# Mutating a minibinder against PqqD

The target is coenzyme PQQ synthesis protein D (PqqD) from Amycolatopsis cihanbeyliensis: MTFHEHVTMTETDYGVVLLDLRSGQYFQLNPTAATVVRILRDGGDVAGAVDAVVGAFDVDRQRAEQDVTALLSDLRDSGVLAP

The starting design is a 76-residue minibinder: MKKLPYANLEGSGIIPGKVDPDMTEEEFKELAKKAREIMKERAREQGLDESPFDKDYEKYLKKLLKMFRAFKKAQQ

A model of the two together, with the target as the first chain:
């Protein structure tokens, strides 16, 4: 699972911003969401993203798994993730 | 090792938007400003640290304008 080549990412003090250079789709991400997308940018998978969230934030694994799965579904539906 | 407070993903982890090919830099700055204000409000509602939003606004805008200009170039 990866981002399309035309998706750019910019680090902010709070999180990350994504912009799709083809479509103009734009997303501001909070710190939890930013952690997930950084893992995917760096070649990680869903399990790695969940590990990163659990390691960085005060959240149990079951909640993190549910939330990460939902986030990725939303990003996939928006067209920023490659199949 | 101390962990950060969890910033909720469900319903509040992302703010979607759309950048048009015809959008001006001024219009994009307004979009970026609104998104930052919404994120600050969501942090406040969850009891999270708002200090990231109290400084470095110009740095934030400079970074986002770089993205916007890349988008405009890609549309040419």
């Amino acid at each position: 699972m990866t981002f399309h080549e035309h998706v750019t990412m910019t680090e902010t003090d709070y999180g990350v911003v994504l912009l799709d250079l083809r479509s103009g789709q734009y997303f501001q991400l909070n710190p939890t969401a930013a952690t997930v997308v950084r893992i995917l940018r760096d070649g990680g998978d869903v399990a790695g993203a969940v590990d990163a969230v659990v390691g960085a934030f005060d959240v149990d694994r079951q909640r993190a798994e549910q939330d990460v799965t939902a986030l990725l579904s939303d990003l996939r539906d928006s067209g920023v993730l490659a199949p | 090792m101390k962990k950060l407070p969890y910033a909720n993903l469900e319903g509040s982890g992302i703010i979607p938007g759309k950048v048009d090919p015809d959008m001006t830099e001024e219009e994009f700055k307004e979009l970026a400003k609104k998104a930052r204000e919404i994120m600050k409000e969501r942090a406040r509602e969850q009891g999270l640290d708002e200090s990231p939003f109290d400084k470095d606004y110009e740095k934030y805008l400079k970074k986002l304008l770089k993205m916007f200009r890349a988008f405009k170039k890609a549309q040419q």

The binder's N-terminal loop lies against the target's helices and its A56–D58 segment. A short binder strand pairs with the target strand carrying Y26 and Q28, while the binder's helices cover the target's sheet and its D13–Y14 turn. All structures and binding effects here are model predictions, and experiments might show otherwise.

Each round is compared with the working design, the best so far, which is initially the starting sequence. Mutations are always in the binder.

## Round 1: L4W, V19R, L31I and Y60L

Binder L4 packs on target F57, V19 on target L19, G24 and Y26, and L31 on target Y26. Binder Y60 touches target T12 and hydrogen-bonds to target Q28. When all four mutations are introduced, predicted binding is greatly weakened, and they are dropped. No reliable bound structure emerges, so the loss cannot be traced to particular contacts.

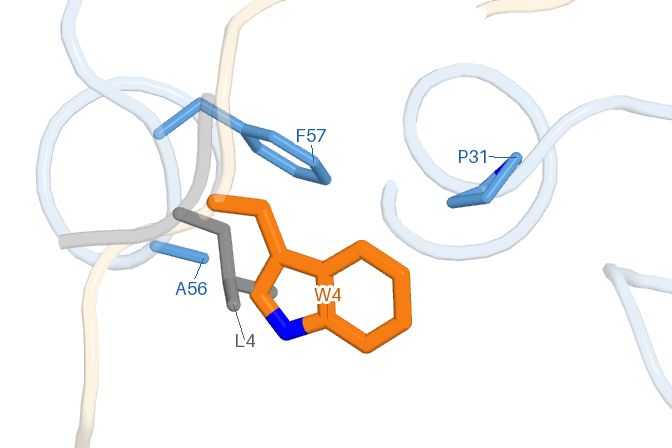
L4W is shown near target P31, A56 and F57, with the old side chain gray, the new one orange and target residues blue. These views use one predicted model apiece and draw its polar contacts as dashes; the text follows the consensus of the predictions, so the two can differ.

## Round 2: L48R

Binder L48, in a loop, only grazes target Y14. With L48R, the binder is predicted to bind less tightly, and leucine stays. The arginine merely brushes target Y14 and N30, and the contacts do not explain the loss.

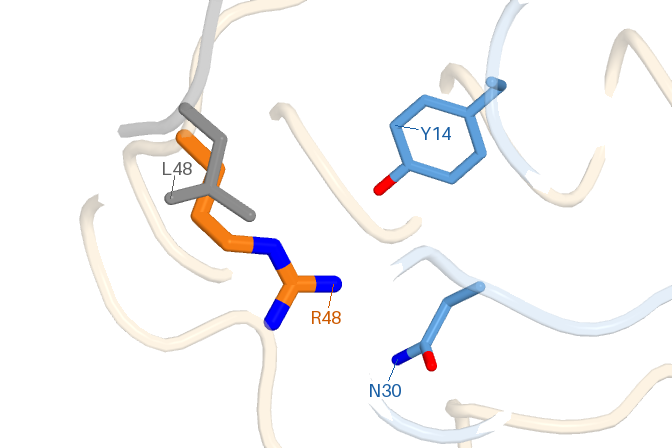
L48R is shown with target Y14 and N30.

## Round 3: M39V

Binder M39, in the first helix, packs on target Y14, Q28, L29 and N30. Predicted binding after M39V is reduced, so methionine is retained. Valine reaches only target Y14 and Q28, suggesting that a short, branched side chain cannot span this patch.

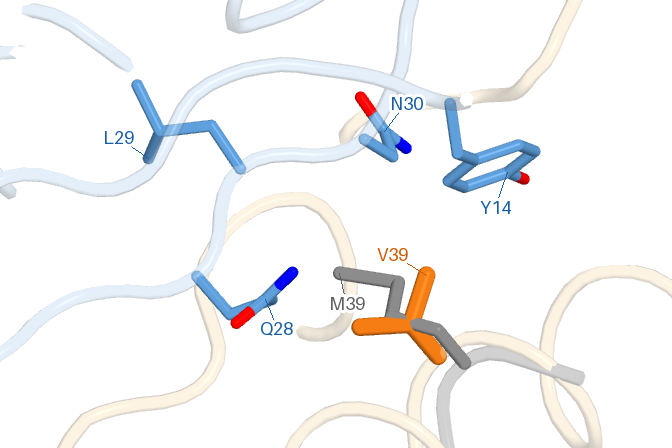
M39V is shown with target Y14, Q28, L29 and N30.

## Round 4: I15V

Binder I15 sits in the strand and forms a backbone hydrogen bond with target Q28. Introduced into the binder, I15V improves the predicted affinity and joins the working design. The backbone bond persists, while binder I14 gains contact with target L71 and binder A43 with target Y14. The smaller side chain may let its neighbours settle closer to the target.

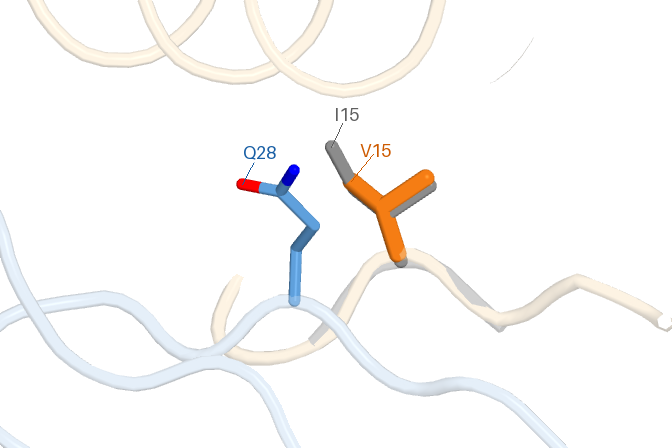
I15V is shown with target Q28.

## Round 5: L4E

Binder L4 packs on target F57 and makes backbone hydrogen bonds with target A56 and D58. The computed outcome for L4E is a loss, and leucine remains. Glutamate keeps the same contacts, but its negative charge probably sits poorly against an aromatic ring and near the acidic target D58.

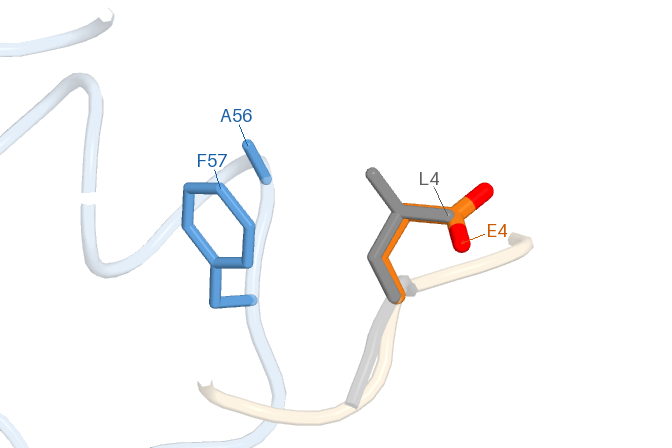
L4E is shown with target A56 and F57.

## Round 6: R36V

Binder R36, in the first helix, makes only marginal contact with target Q28. If we introduce R36V, the prediction is much looser binding, so it is discarded. Valine packs on target Y14, but binder M39 and A43 lose that residue, and binder N8 loses its hydrogen bond to target R63. Valine's low helix propensity may unsettle this part of the binder.

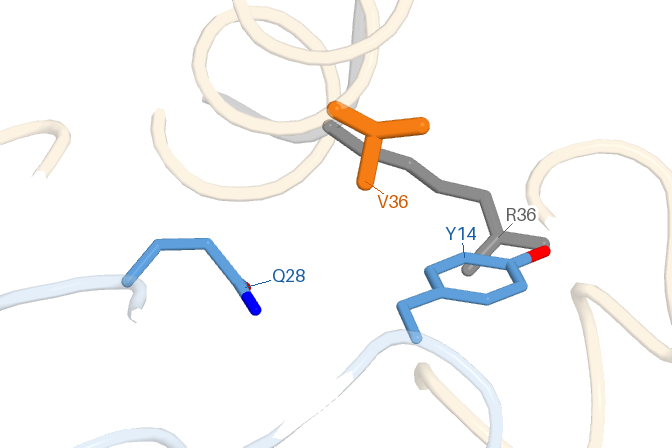
R36V is shown with target Y14 and Q28.

## Round 7: I14A, L31V, A32F and M67L

Binder I14 packs on target F27, L29, L71 and L75, while L31 contacts target Y26 and A32 skims it. Binder M67, in the third helix, covers target T8–T10 and V17–L19. When these mutations enter the working design, predicted binding is sharply weakened, and none is kept. Binder A14 hardly reaches its hydrophobic patch, and binder L67 retains only target T8 and L19. The other two positions keep their contacts. Lost packing is a plausible cause, though no mutation is isolated.

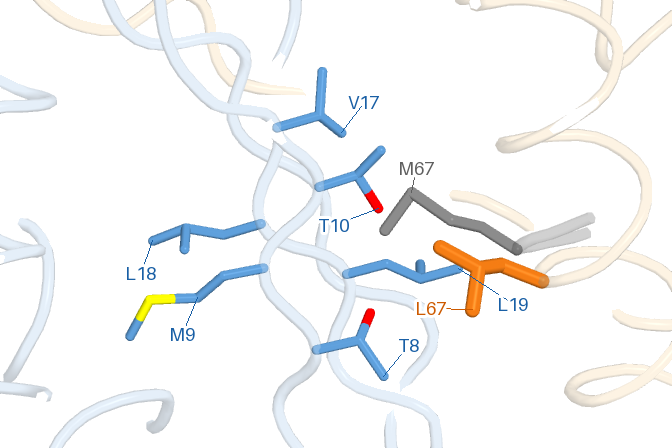
M67L is shown with target T8, M9, T10, V17, L18 and L19.

## Round 8: G17A, F53Y, D56N and Y60N

Binder G17 pairs through its backbone with target Y26, and F53 packs on target Y14. Binder D56 lies near the like-charged target D13, and Y60 contacts target T12 and Q28. With these mutations, the binder is predicted to bind more tightly, and all four are carried forward.

Binder A17 adds packing on target Y26, and Y53 stays on target Y14. Both new asparagines hydrogen-bond to target D13, with N60 also bonding to its backbone and packing along target T12–Y14. Exchanging charge repulsion for hydrogen bonds is a likely benefit, but the credit belongs to the group.

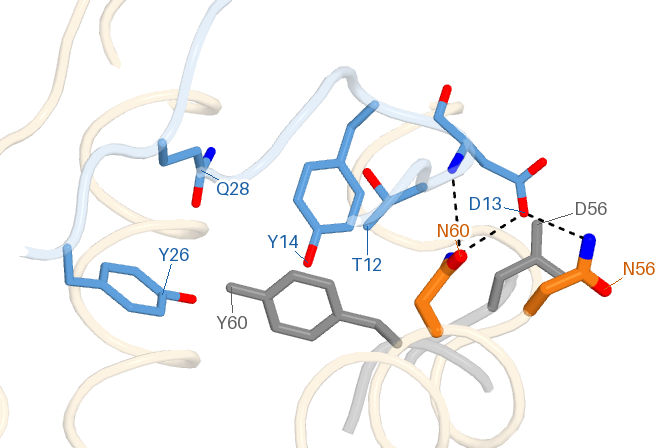
Y60N and D56N are shown with target T12, D13, Y14, Y26 and Q28.

## Round 9: K18Q

Binder K18, at the end of the strand, packs on target G24. Predicted binding after K18Q is essentially unchanged, and the working design keeps lysine. Glutamine instead hydrogen-bonds to the backbone of target S23, apparently an even trade.

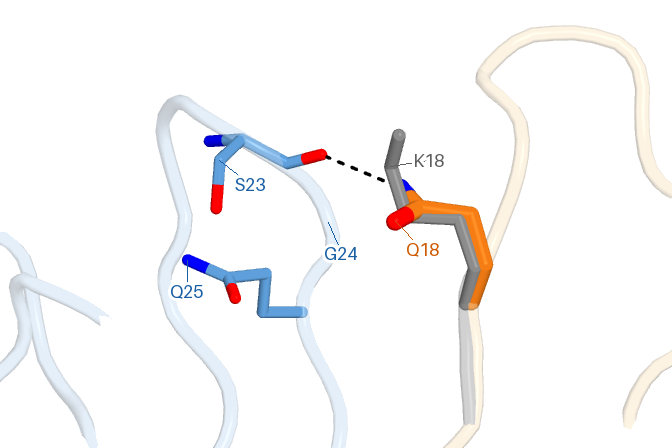
K18Q is shown with target S23, G24 and Q25.

## Round 10: G13P

Binder G13, just before the strand, makes a backbone hydrogen bond with target N30. Introduced into the binder, G13P compromises the predicted affinity and is set aside. That bond survives, but binder N8 loses its hydrogen bonds to target N30 and R63. The loop may depend on a backbone conformation that glycine adopts easily.

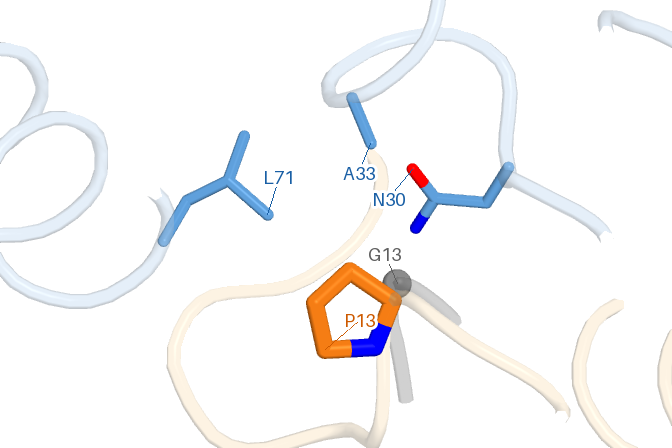
G13P is shown with target N30, A33 and L71.

## Round 11: N8D

Binder N8 hydrogen-bonds to target R63 and, through its backbone, to target N30. The computed outcome for N8D is neutral, so asparagine stays. Aspartate keeps the backbone bond and forms a salt bridge with target R63. The cost of stripping water from the charges may offset their attraction.

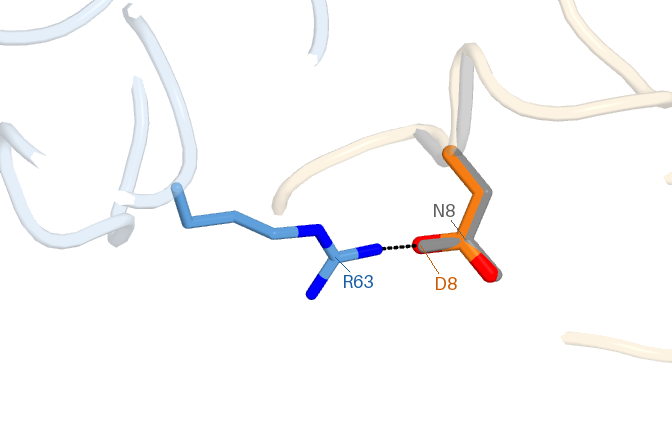
N8D is shown with target R63.

## Round 12: A7H

The backbone of binder A7 hydrogen-bonds to target T32. If we introduce A7H, predicted binding holds steady, and the mutation is not adopted. Histidine preserves the bond and adds packing on target N30 and P31, which seems to contribute little.

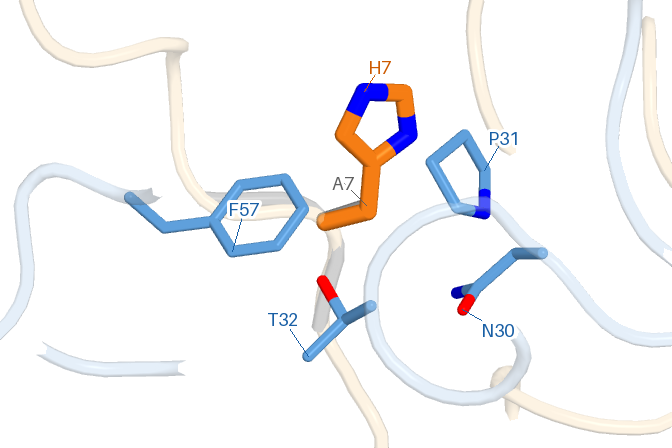
A7H is shown with target N30, P31, T32 and F57.

## Round 13: M39L

Binder M39 now packs on target Q28, L29 and N30. When M39L is introduced, predicted binding is weakened, and methionine again stays. Leucine, like valine before it, misses target L29, and binder R36 loses a backbone hydrogen bond to target Q28. Methionine's flexible, unbranched chain probably fits better than either branched replacement.

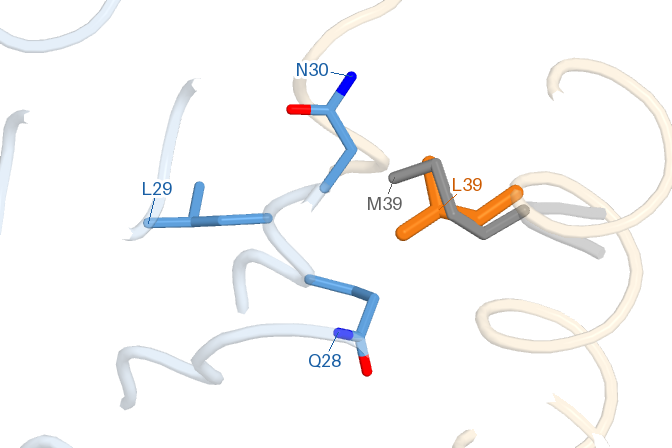
M39L is shown with target Q28, L29 and N30.

## Round 14: L4F, G13V, K18D and V19A

Binder L4 packs on target F57, G13 bonds with target N30, and K18 touches target G24. Binder V19 packs on target L19, G24 and Y26. With these mutations, the binder is predicted to bind far less tightly, and the set is rejected.

Binder F4 keeps its contacts, but D18 nearly leaves the target and A19 holds only target G24. Binder V13 packs on target F27 and L29 but gives up the backbone bond. As in round 10, binder N8 loses both hydrogen bonds. Loop distortion and reduced packing could both contribute.

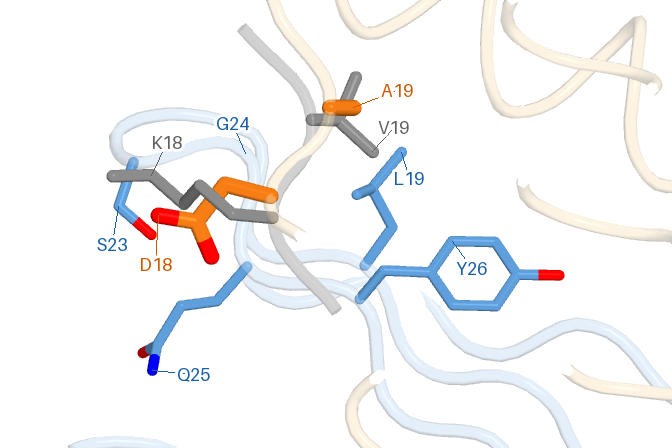
V19A and K18D are shown with target L19, S23, G24, Q25 and Y26.

## Round 15: Y53T

Binder Y53, in the second helix, packs on target Y14. Predicted binding after Y53T is greatly reduced, so tyrosine is retained. Threonine touches target D13 and Y14, but binder P52 loses target Y14 and binder N60 loses its bond to the side chain of target D13. An aromatic ring may be needed to hold this region against the turn.

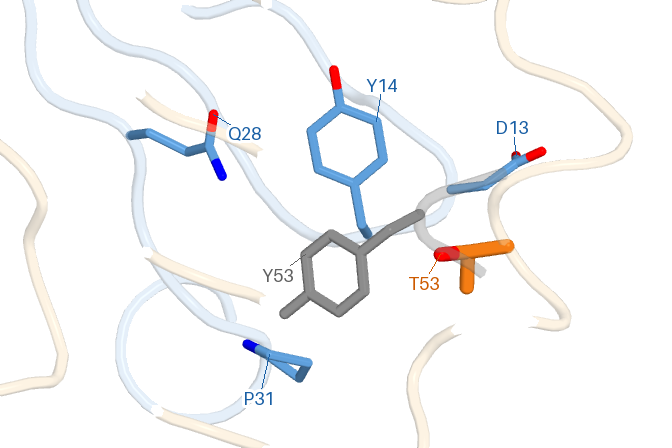
Y53T is shown with target D13, Y14, Q28 and P31.

## Round 16: I14V, N60R, F68Q and A70S

Binder I14 packs on target F27, L29 and L71, and N60 hydrogen-bonds to target D13. Binder F68 and A70 lightly touch target L19 and L21, respectively. Introduced together, these mutations severely compromise the predicted affinity and are dropped.

Binder V14 no longer reaches target L71, and R60 abandons target D13 for T10 and the E11 backbone. Binder Q68 packs on target L21, while S70 makes no lasting contact. A new salt bridge between binder R36 and target D13 apparently cannot compensate, though the individual effects are unresolved.

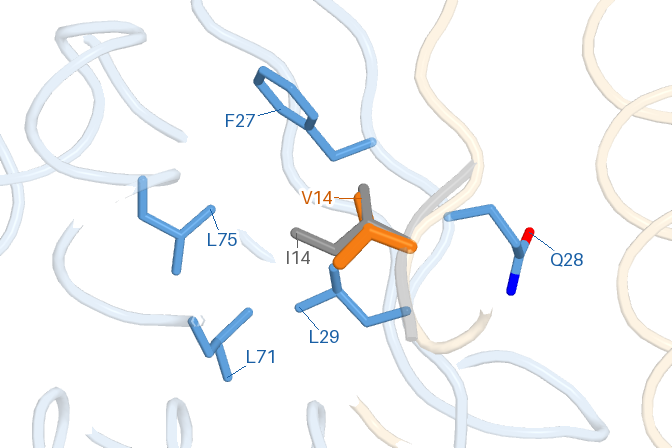
I14V is shown with target F27, Q28, L29, L71 and L75.

## Round 17: V15L, L31M, L64F and F71N

Binder V15 pairs with target Q28, and L31 packs on target Y26. Binder L64 covers target T10 and V17, and F71 covers target L19, L21 and G24. The computed outcome for this set is a large loss, leaving the working design unchanged.

Binder L15 and M31 keep their contacts, and F64 trades target T10 for T12. Binder N71 hydrogen-bonds to target T8 but loses target G24. Placing an amide against two target leucines may be costly, as may crowding from the larger residues at 15 and 64.

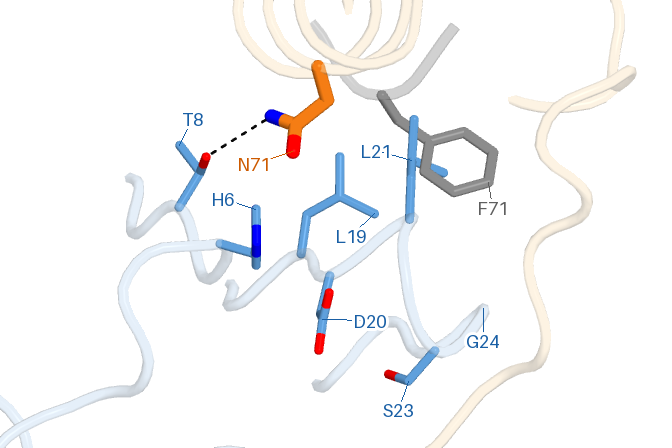
F71N is shown with target H6, T8, L19, D20, L21, S23 and G24.

## What the target wants

The best design carries I15V, G17A, F53Y, D56N and Y60N, and is predicted to bind far better than the start, with a confidently modelled interface.

Its sequence is: MKKLPYANLEGSGIVPAKVDPDMTEEEFKELAKKAREIMKERAREQGLDESPYDKNYEKNLKKLLKMFRAFKKAQQ

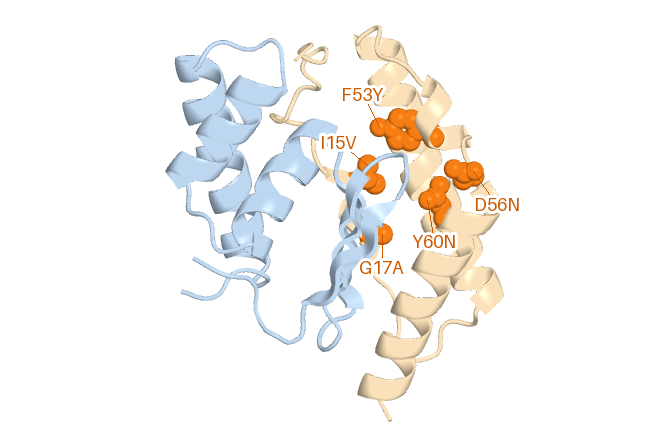
The final complex is shown with the target pale blue, the binder pale orange and side chains that differ from the start as orange spheres.

The predictions favor a binder whose residues 13–19 run along target G24–N30 through backbone hydrogen bonds, with glycine at 13 and valine at 15. Around this pairing, they favor binder leucine at 4 against target F57, methionine at 39 across target Q28–N30, and an aromatic ring at 53 against target Y14. Binder R36 is best retained. Binder Y6 and L9 contact the target's helices but are untested.

Grouped mutations give less certain support to hydrophobic binder residues I14, A17, V19, L64, M67 and F71, and to neutral hydrogen-bond donors at 56 and 60 facing target D13. Binder positions 7, 8 and 18 tolerate the single substitutions tried, without predicted gain.

The predictions disfavor an acid at binder position 4, arginine at 48, proline at 13, valine at 36, branched side chains at 39 and threonine at 53. They also warn against shortening side chains that fill hydrophobic patches, or assuming that an extra contact will improve the predicted affinity.